Q: The target is bacterial guanylate kinase: MTNKGHLFVISGPSGVGKSTIIARILEQRPELLYSISYTSRPKRGQERDGVDYHFISEAMFKARIDAGKLTEWAEVHGHLYGTSATFIEKSLTEGNDVVLDIDVEGAKKLLSKYPEAISIFVVPPTMKELQERLSGRKTDSPDAVERRFKNARAEMAQVHFYDHVLVNDDLAEVVLKLDLIIDGLVKSPQTDDTVKSSRCKARES

The starting nanobody is: QLQLVESGGGLVQAGGSMRLSCAASRNIEDFAVGWHRQAPGKQRELVAKIYKDIIKYADSVKGRFTISRDNTKNTVYLQMNSLKVEDTAVYYCAAYDPKRNVFYWGQGTQVTVSS

The two are predicted to dock like this:
């Protein structure tokens, strides 16, 4: 299969605007597929099954683990989240490019299994701007805001692991940069082969 | 450091044609160059882009608009045919230098399509 599709892994701290960027790139590229995550948590607000998440019971989630249908999964705040191995493999084999939104720990697991995947980390223009975005949520206590900001700082420390770093300052600019990355027209400052070799070597040792 | 100057905008009747030009102050052969537009009350959207031999169009203009470049003149063009009232917008030329991770924007040129 000389025309296998590519997997694009997107991470970034909460509040950085990843969902907006992804929605815009999916709108501009109707052939680009989005990997919808599985979760055991209940729906919130206006979330829709099969759009925001595949909402399934914990029992059904565990069954998918046992059947080998998830390429990675984790527990986050008492709920399970996972990525469909079946969807990714079928989509790539059919020549479709796939985008997924995943946290740093999930990205590391996924990239170990798919070393050819292209990883993208979205950052705010400044850490002050991120802090302001997180502080603007009116229902959060000061302790909750501080914890989320501390978590965001920890994720930002992992940016060097990724092939590409995108600053979300101007939406039109960041979406164009992402579009060029998906076309394979922009190379990482680290060569893709170098980063992928490091991931493979770490797995083999 | 790079200046982009759009020209060719104006008023045109629906169904008509118009060509926009984006003249760069220096060589932009290695840049990703695109046309964006912003209609009143809307967000700026990509219309067409060209990088090396890769050309892409927004679905709303596919088949009607053609982007091209003349590297000897440091100029990128947007040929707009079968114009619709919905194409009314300010059109911006943008150039992105992927080696330096820097965007350059023109000042924009108004295109108005009358019924």
């Amino acid at each position: 299969m000389t025309n296998k599709g590519h997997l694009f892994v997107i991470s970034g701290p909460s509040g950085v605007g990843k969902s907006t960027i992804i929605a815009r790139i999916l709108e501009q590229r109707p052939e680009l597929l989005y990997s919808i995550s599985y979760t055991s948590r209940p729906k919130r607000g206006q979330e829709r099954d099969g759009v925001d998440y595949h909402f399934i019971s914990e029992a059904m989630f565990k069954a998918r683990i046992d059947a080998g249908k998830l390429t990675e999964w984790a527990e986050v705040h008492g709920h399970l989240y996972g990525t469909s191995a079946t969807f990714i493999e079928k989509s790539l084999t059919e020549g479709n490019d796939v985008v997924l939104d995943i946290d740093v720990e999930g990205a590391k697991k996924l990239l170990s299994k798919y070393p050819e995947a292209i990883s993208i980390f979205v950052v705010p223009p400044t850490m002050k701007e991120l802090q302001e975005r997180l502080s603007g949520r009116k229902t959060d206590s000061p302790d909750a805001v501080e914890r989320r900001f501390k978590n965001a700082r920890a994720e930002m420390a992992q940016v060097h692991f990724y092939d590409h770093v995108l600053v979300n300052d101007d939406l039109a600019e960041v979406v164009l940069k992402l579009d060029l990355i998906i076309d394979g027209l922009v190379k990482s400052p680290q060569t893709d082969d170098t980063v992928k070799s490091s991931r493979c070597k770490a797995r083999e040792s | 450091q790079l200046q982009l100057v759009e020209s060719g905008g104006g008023l045109v009747q629906a169904g008509g044609s118009m060509r926009l030009s984006c003249a760069a102050s220096r060589n932009i052969e290695d840049f990703a160059v695109g046309w964006h537009r912003q209609a009143p009350g809307k967000q700026r959207e990509l219309v067409a882009k060209i990088y090396k031999d890769i050309i892409k169009y927004a679905d709303s203009v596919k088949g009607r608009f053609t982007i091209s470049r003349d590297n000897t003149k440091n100029t990128v063009y947007l040929q707009m045919n079968s114009l619709k009232v919905e194409d009314t917008a300010v059109y911006y030329c943008a150039a992105y230098d992927p080696k330096r991770n820097v965007f350059y924007w023109g000042q924009g040129t108004q295109v108005t399509v009358s019924s």

A: Every structure and binding outcome here is a computational prediction, not an assay result.

Q: With each chain numbered sequentially, how would you describe the impact of the binder replacement F103T?

A: Negative, by prediction. In CDR3, F103 rests against the target's helical E173, L176 and K177. Threonine is probably too small to cover that patch, and the mutant has no reliable pose.

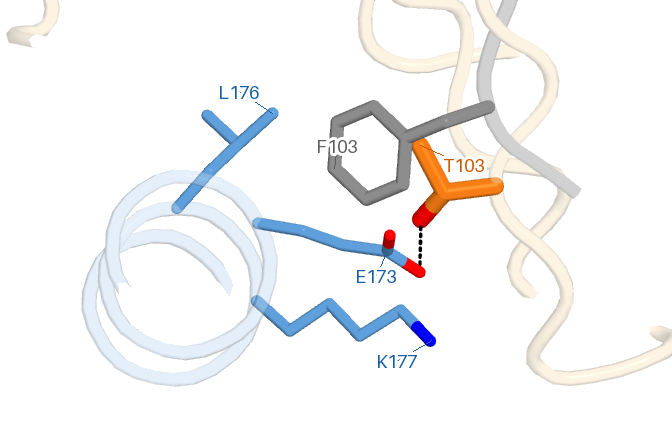
F103T beside target E173, L176 and K177, with the old side chain gray, the new orange and target residues blue. Throughout, dashed lines are the polar contacts of just the one model drawn; a bond that most other predictions lack is treated as absent in the text.

Q: True or false: P98E+N101Q+F103N would cost the binder some binding.

A: True, the predicted loss is large. Originally, P98 grazes target V186, N101 hydrogen-bonds to target K177, and F103 covers the helix. With three CDR3 replacements and no dependable pose, the blame cannot be divided.

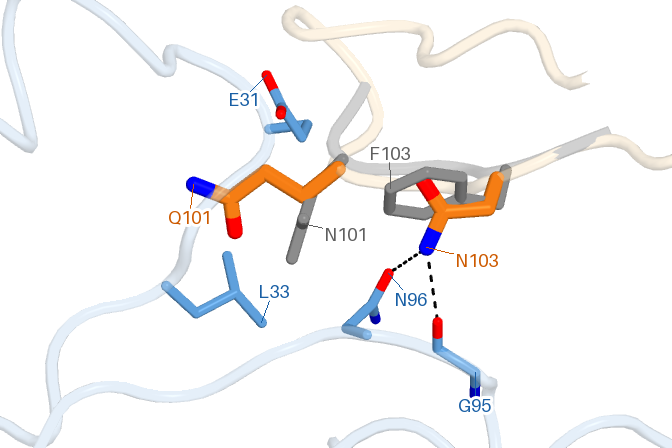
F103N and N101Q, old binder overlaid on the new pose, with target E31, L33, G95 and N96.

Q: True or false: K56Y would outperform the working design.

A: False, it is expected to underperform. In CDR2, K56 forms a salt bridge with target D183, despite sitting near the target's positive R29. Tyrosine's placement is uncertain, but losing the charge plausibly hurts.

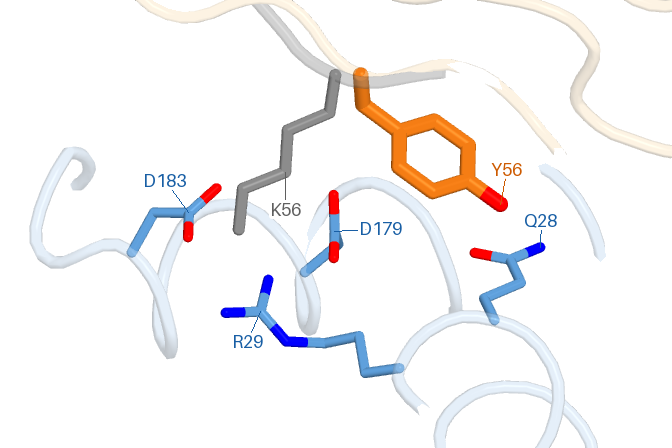
K56Y with target Q28, R29, D179 and D183.

Q: Does F103N alone tend to improve or spoil binding?

A: It is predicted to spoil it badly, leaving no convincing pose. A small polar amide presumably cannot replace a ring lying against target L176 and the carbon stems of E173 and K177.

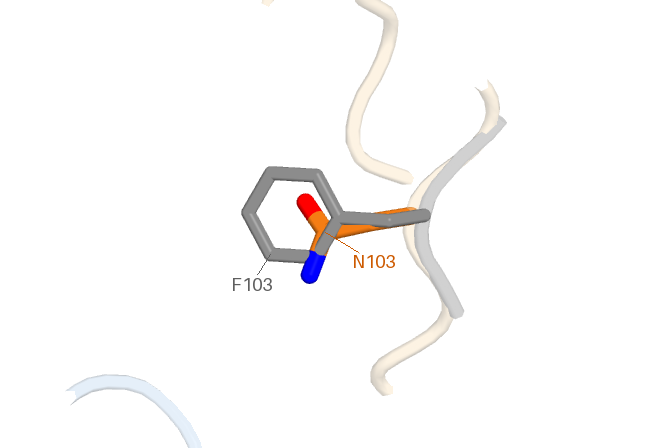
F103N, old binder overlaid on the new pose, with no target residue near enough to draw.

Q: What is the impact of K56H+F103H?

A: Strongly negative, by prediction, with no settled pose. Histidine is mostly uncharged and more polar than phenylalanine, so it may weaken both the bridge to target D183 and the helix packing.

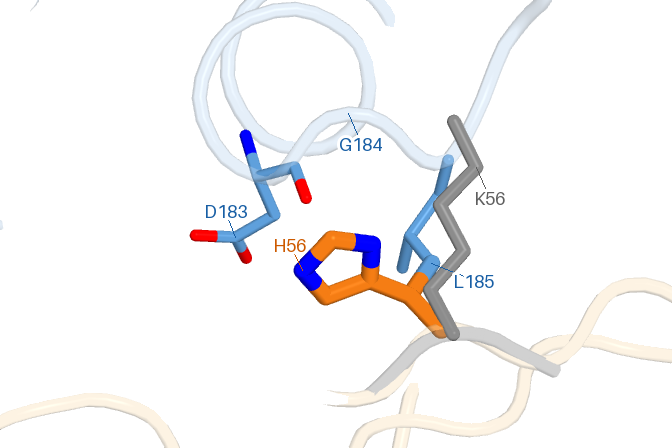
K56H, old binder overlaid on the new pose, with target D183, G184 and L185.

Q: True or false: Y51F+F103D would cost some binding.

A: True, much predicted binding is lost, and the pose is unreliable. Y51 in CDR2 originally touches target L180 and L185. Phenylalanine keeps that ring, whereas aspartate at 103 removes one and could repel target E173.

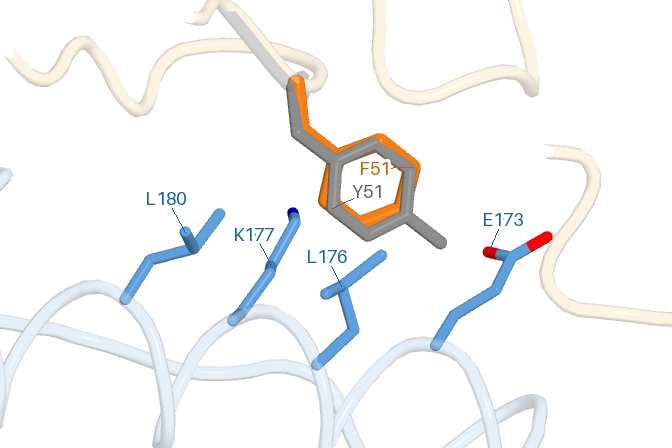
Y51F, old binder overlaid on the new pose, with target E173, L176, K177 and L180.

Q: True or false: I54P+K56F+P98N would outperform the working design.

A: False, it is modelled as weaker, without a trustworthy pose. The original residues meet target L185, D183 and, faintly, V186, respectively. Proline might distort CDR2, and phenylalanine cannot form a salt bridge, but neither effect is isolated.

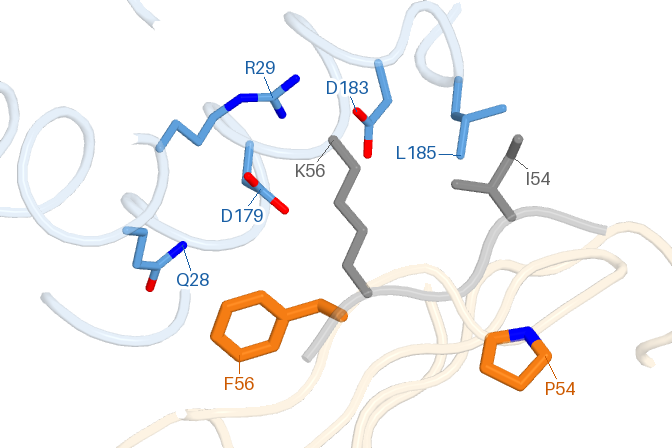
K56F and I54P with target Q28, R29, D179, D183 and L185.

Q: Does F103R improve or spoil binding?

A: It tends to spoil predicted binding. Arginine could in principle pair with target E173, but no firm pose supports that. Charge seems a poor substitute for the ring's packing.

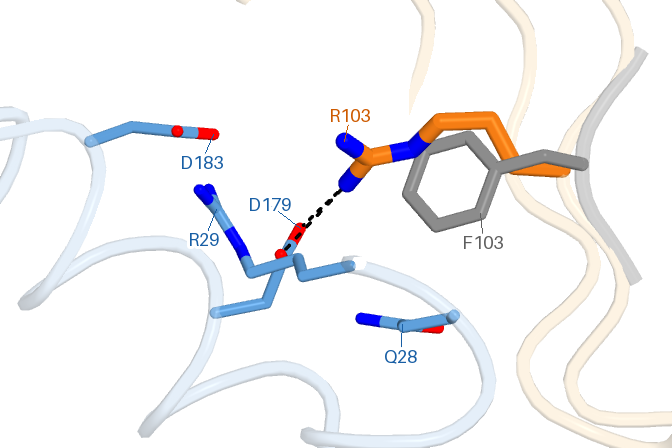
F103R, old binder overlaid on the new pose, with target Q28, R29, D179 and D183.

Q: How would you describe the impact of I54V?

A: Positive, by prediction, and this mutant becomes the working design. Valine, one carbon smaller, keeps the contact with target L185, while binder Y96 gains one with target L176. The trim may let the surfaces settle together better.

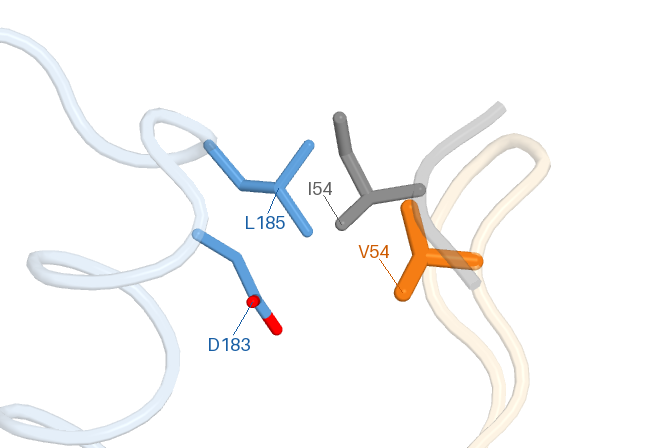
I54V with target D183 and L185.

Q: True or false: Y51F alone would cost some binding.

A: False; predicted binding is about the same, and the working design keeps Y51. Either ring lies against target L180 and L185, so the hydroxyl looks dispensable. That points to F103D as the likely problem in the earlier pair.

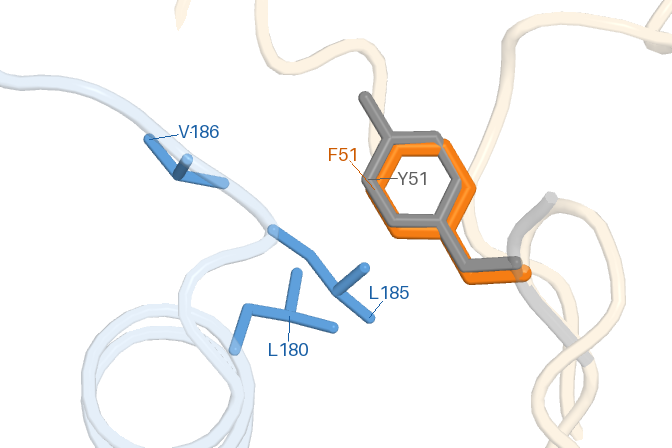
Y51F with target L180, L185 and V186.

Q: True or false: D30L+V54I+P98L would outperform the working design.

A: False, it is expected to underperform. L98 reaches target L180 and V186, but binder Y51 loses target L180 and binder Y96 loses target L176. Position 30 makes no lasting contact either way. I54 still touches target L185, yet it undoes a helpful replacement, which may explain part of the drop.

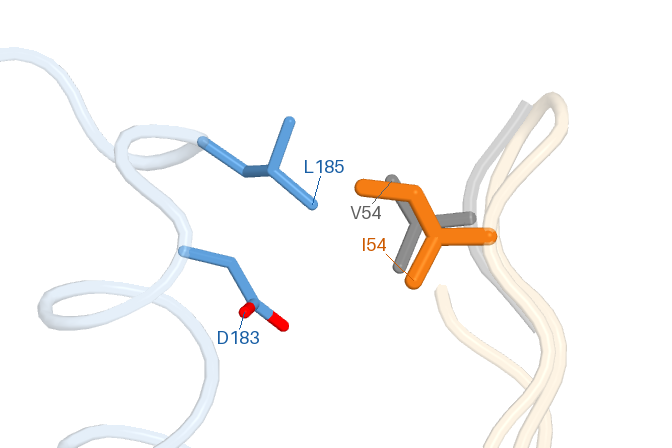
V54I with target D183 and L185.

Q: Does Y96P+N101L+V102L improve or spoil binding?

A: It spoils predicted binding severely, and no clear pose emerges. Y96 spans target L176, K177 and L180, while V102 has no stable contact. Proline removes the ring and may bend CDR3, and leucine at 101 cannot keep the side-chain hydrogen bond to target K177.

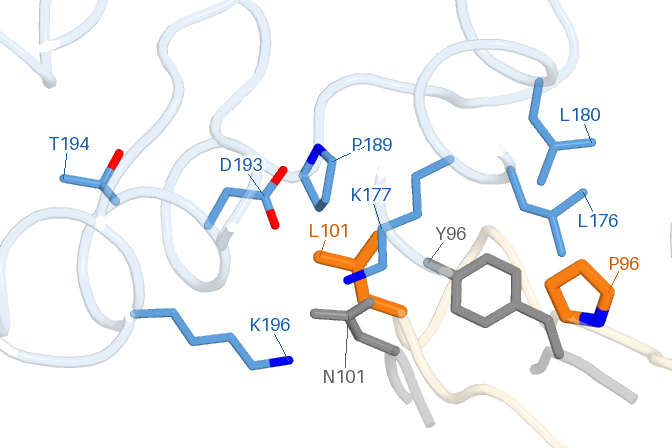
N101L and Y96P with nearby target residues, including L176, K177 and L180.

Q: What is the impact of F103Y?

A: Strongly negative, by prediction, although only a hydroxyl is added. The patch at target E173, L176 and K177 may not accommodate it, but without a reliable pose the contacts cannot explain the loss.

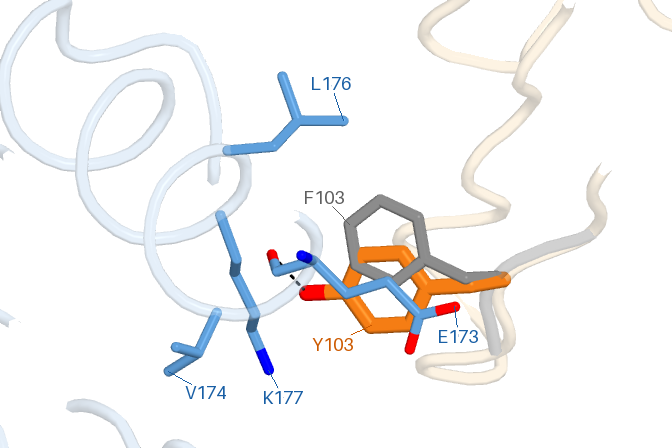
F103Y, old binder overlaid on the new pose, with target E173, V174, L176 and K177.

Q: True or false: N101T+V102R+F103K would cost some binding.

A: True, the computed loss is large and the pose uncertain. The mutant removes the ring, alters the hydrogen-bond partner of target K177, and adds two positive charges that could repel that lysine. Any of these may contribute.

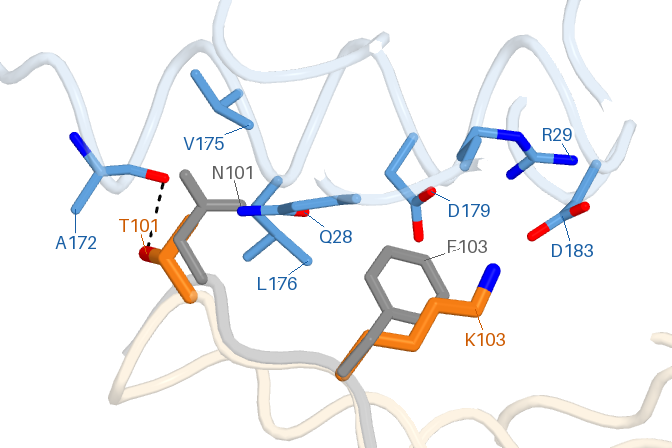
N101T and F103K, old binder overlaid on the new pose, with target residues including R29, L176 and D179.

Q: True or false: F103M would outperform the working design.

A: False, it is predicted to fall far behind, with no dependable pose. Methionine is nonpolar but flexible, which suggests that the patch around target L176 needs phenylalanine's flat shape as well as its hydrophobicity.

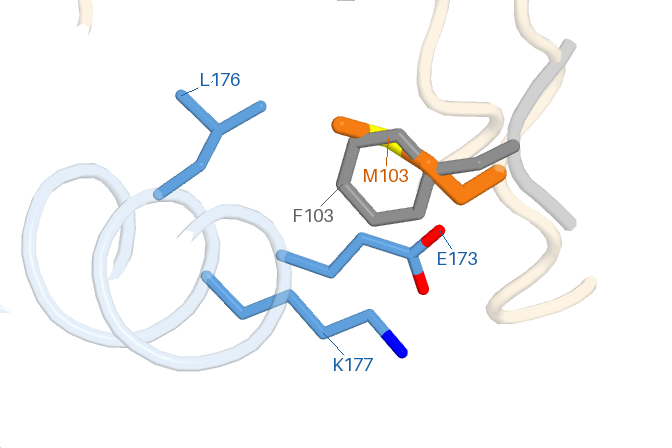
F103M with target E173, L176 and K177.

Q: Does K56R+N101D improve or spoil binding?

A: It improves predicted binding, and both replacements join the working design. K56 at this stage bridges to target D179. Arginine's broad charged group reaches target E31, D179 and D183, and the residue leans on target R29 despite their like charges. D101 turns the hydrogen bond with target K177 into a salt bridge. Meanwhile, target L176 gains contact with binder K49 and loses binder Y96. Better charge pairing is the likely reason, though neither replacement can take the credit alone.

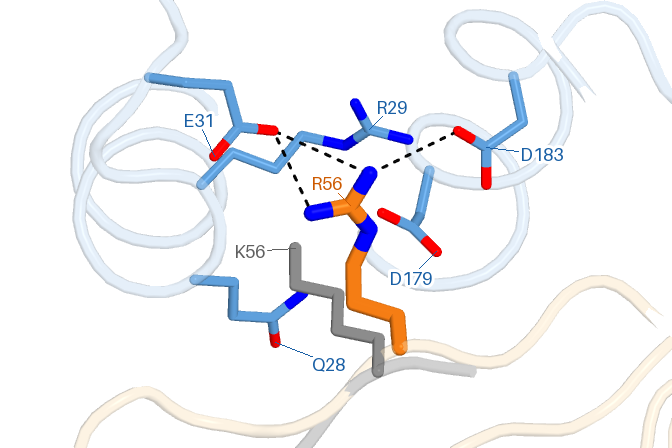
K56R with target Q28, R29, E31, D179 and D183.

Q: How would you describe the impact of K49N+K99P+V102T?

A: Positive, by prediction, so all three are kept. In CDR2, N49 still touches target L176 but gives up target L180 and the salt bridges to D179 and D183. Binder K52 gains contact with target L185. Positions 99 and 102 have no steady target partner before or after. The contacts do not readily explain the gain: proline might stiffen CDR3, or binder R56 might make K49's charge redundant.

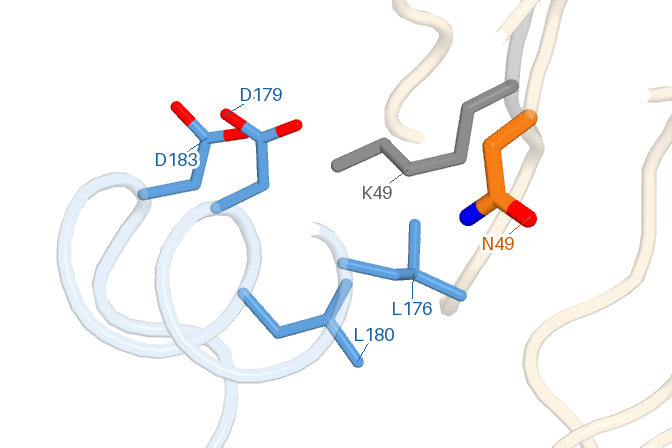
K49N with target L176, D179, L180 and D183.

Q: Which design is best overall?

A: The one carrying K49N+I54V+K56R+K99P+N101D+V102T. It has a confidently modelled interface and is predicted to bind far better than the start.

Its sequence is: QLQLVESGGGLVQAGGSMRLSCAASRNIEDFAVGWHRQAPGKQRELVANIYKDVIRYADSVKGRFTISRDNTKNTVYLQMNSLKVEDTAVYYCAAYDPPRDTFYWGQGTQVTVSS

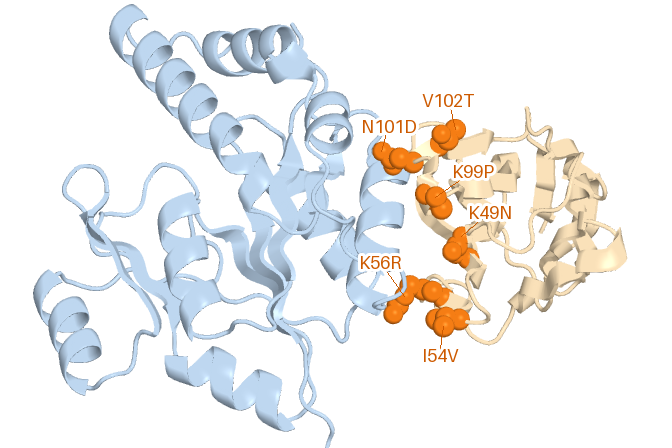
The final complex, target pale blue and binder pale orange, with side chains that differ from the start as orange spheres.

Q: What does this target want from a binder?

A: The predictions favor a nonpolar center bordered by matched charges. Binder F103 and Y96 cover the target helix from E173 to L180, while an aromatic ring at 51 and valine at 54 meet target L185. Around them, arginine at 56 pairs with target E31 and D183, and aspartate at 101 with target K177, two choices favored as a pair. Asparagine at 49, proline at 99 and threonine at 102 are likewise supported only as a group. The binder's framework Q43 and W105 hydrogen-bond to target R24 and E173, though no mutant probes them.

The predictions disfavor losing the positive charge at 56 and, most consistently, replacing F103, even with tyrosine or methionine.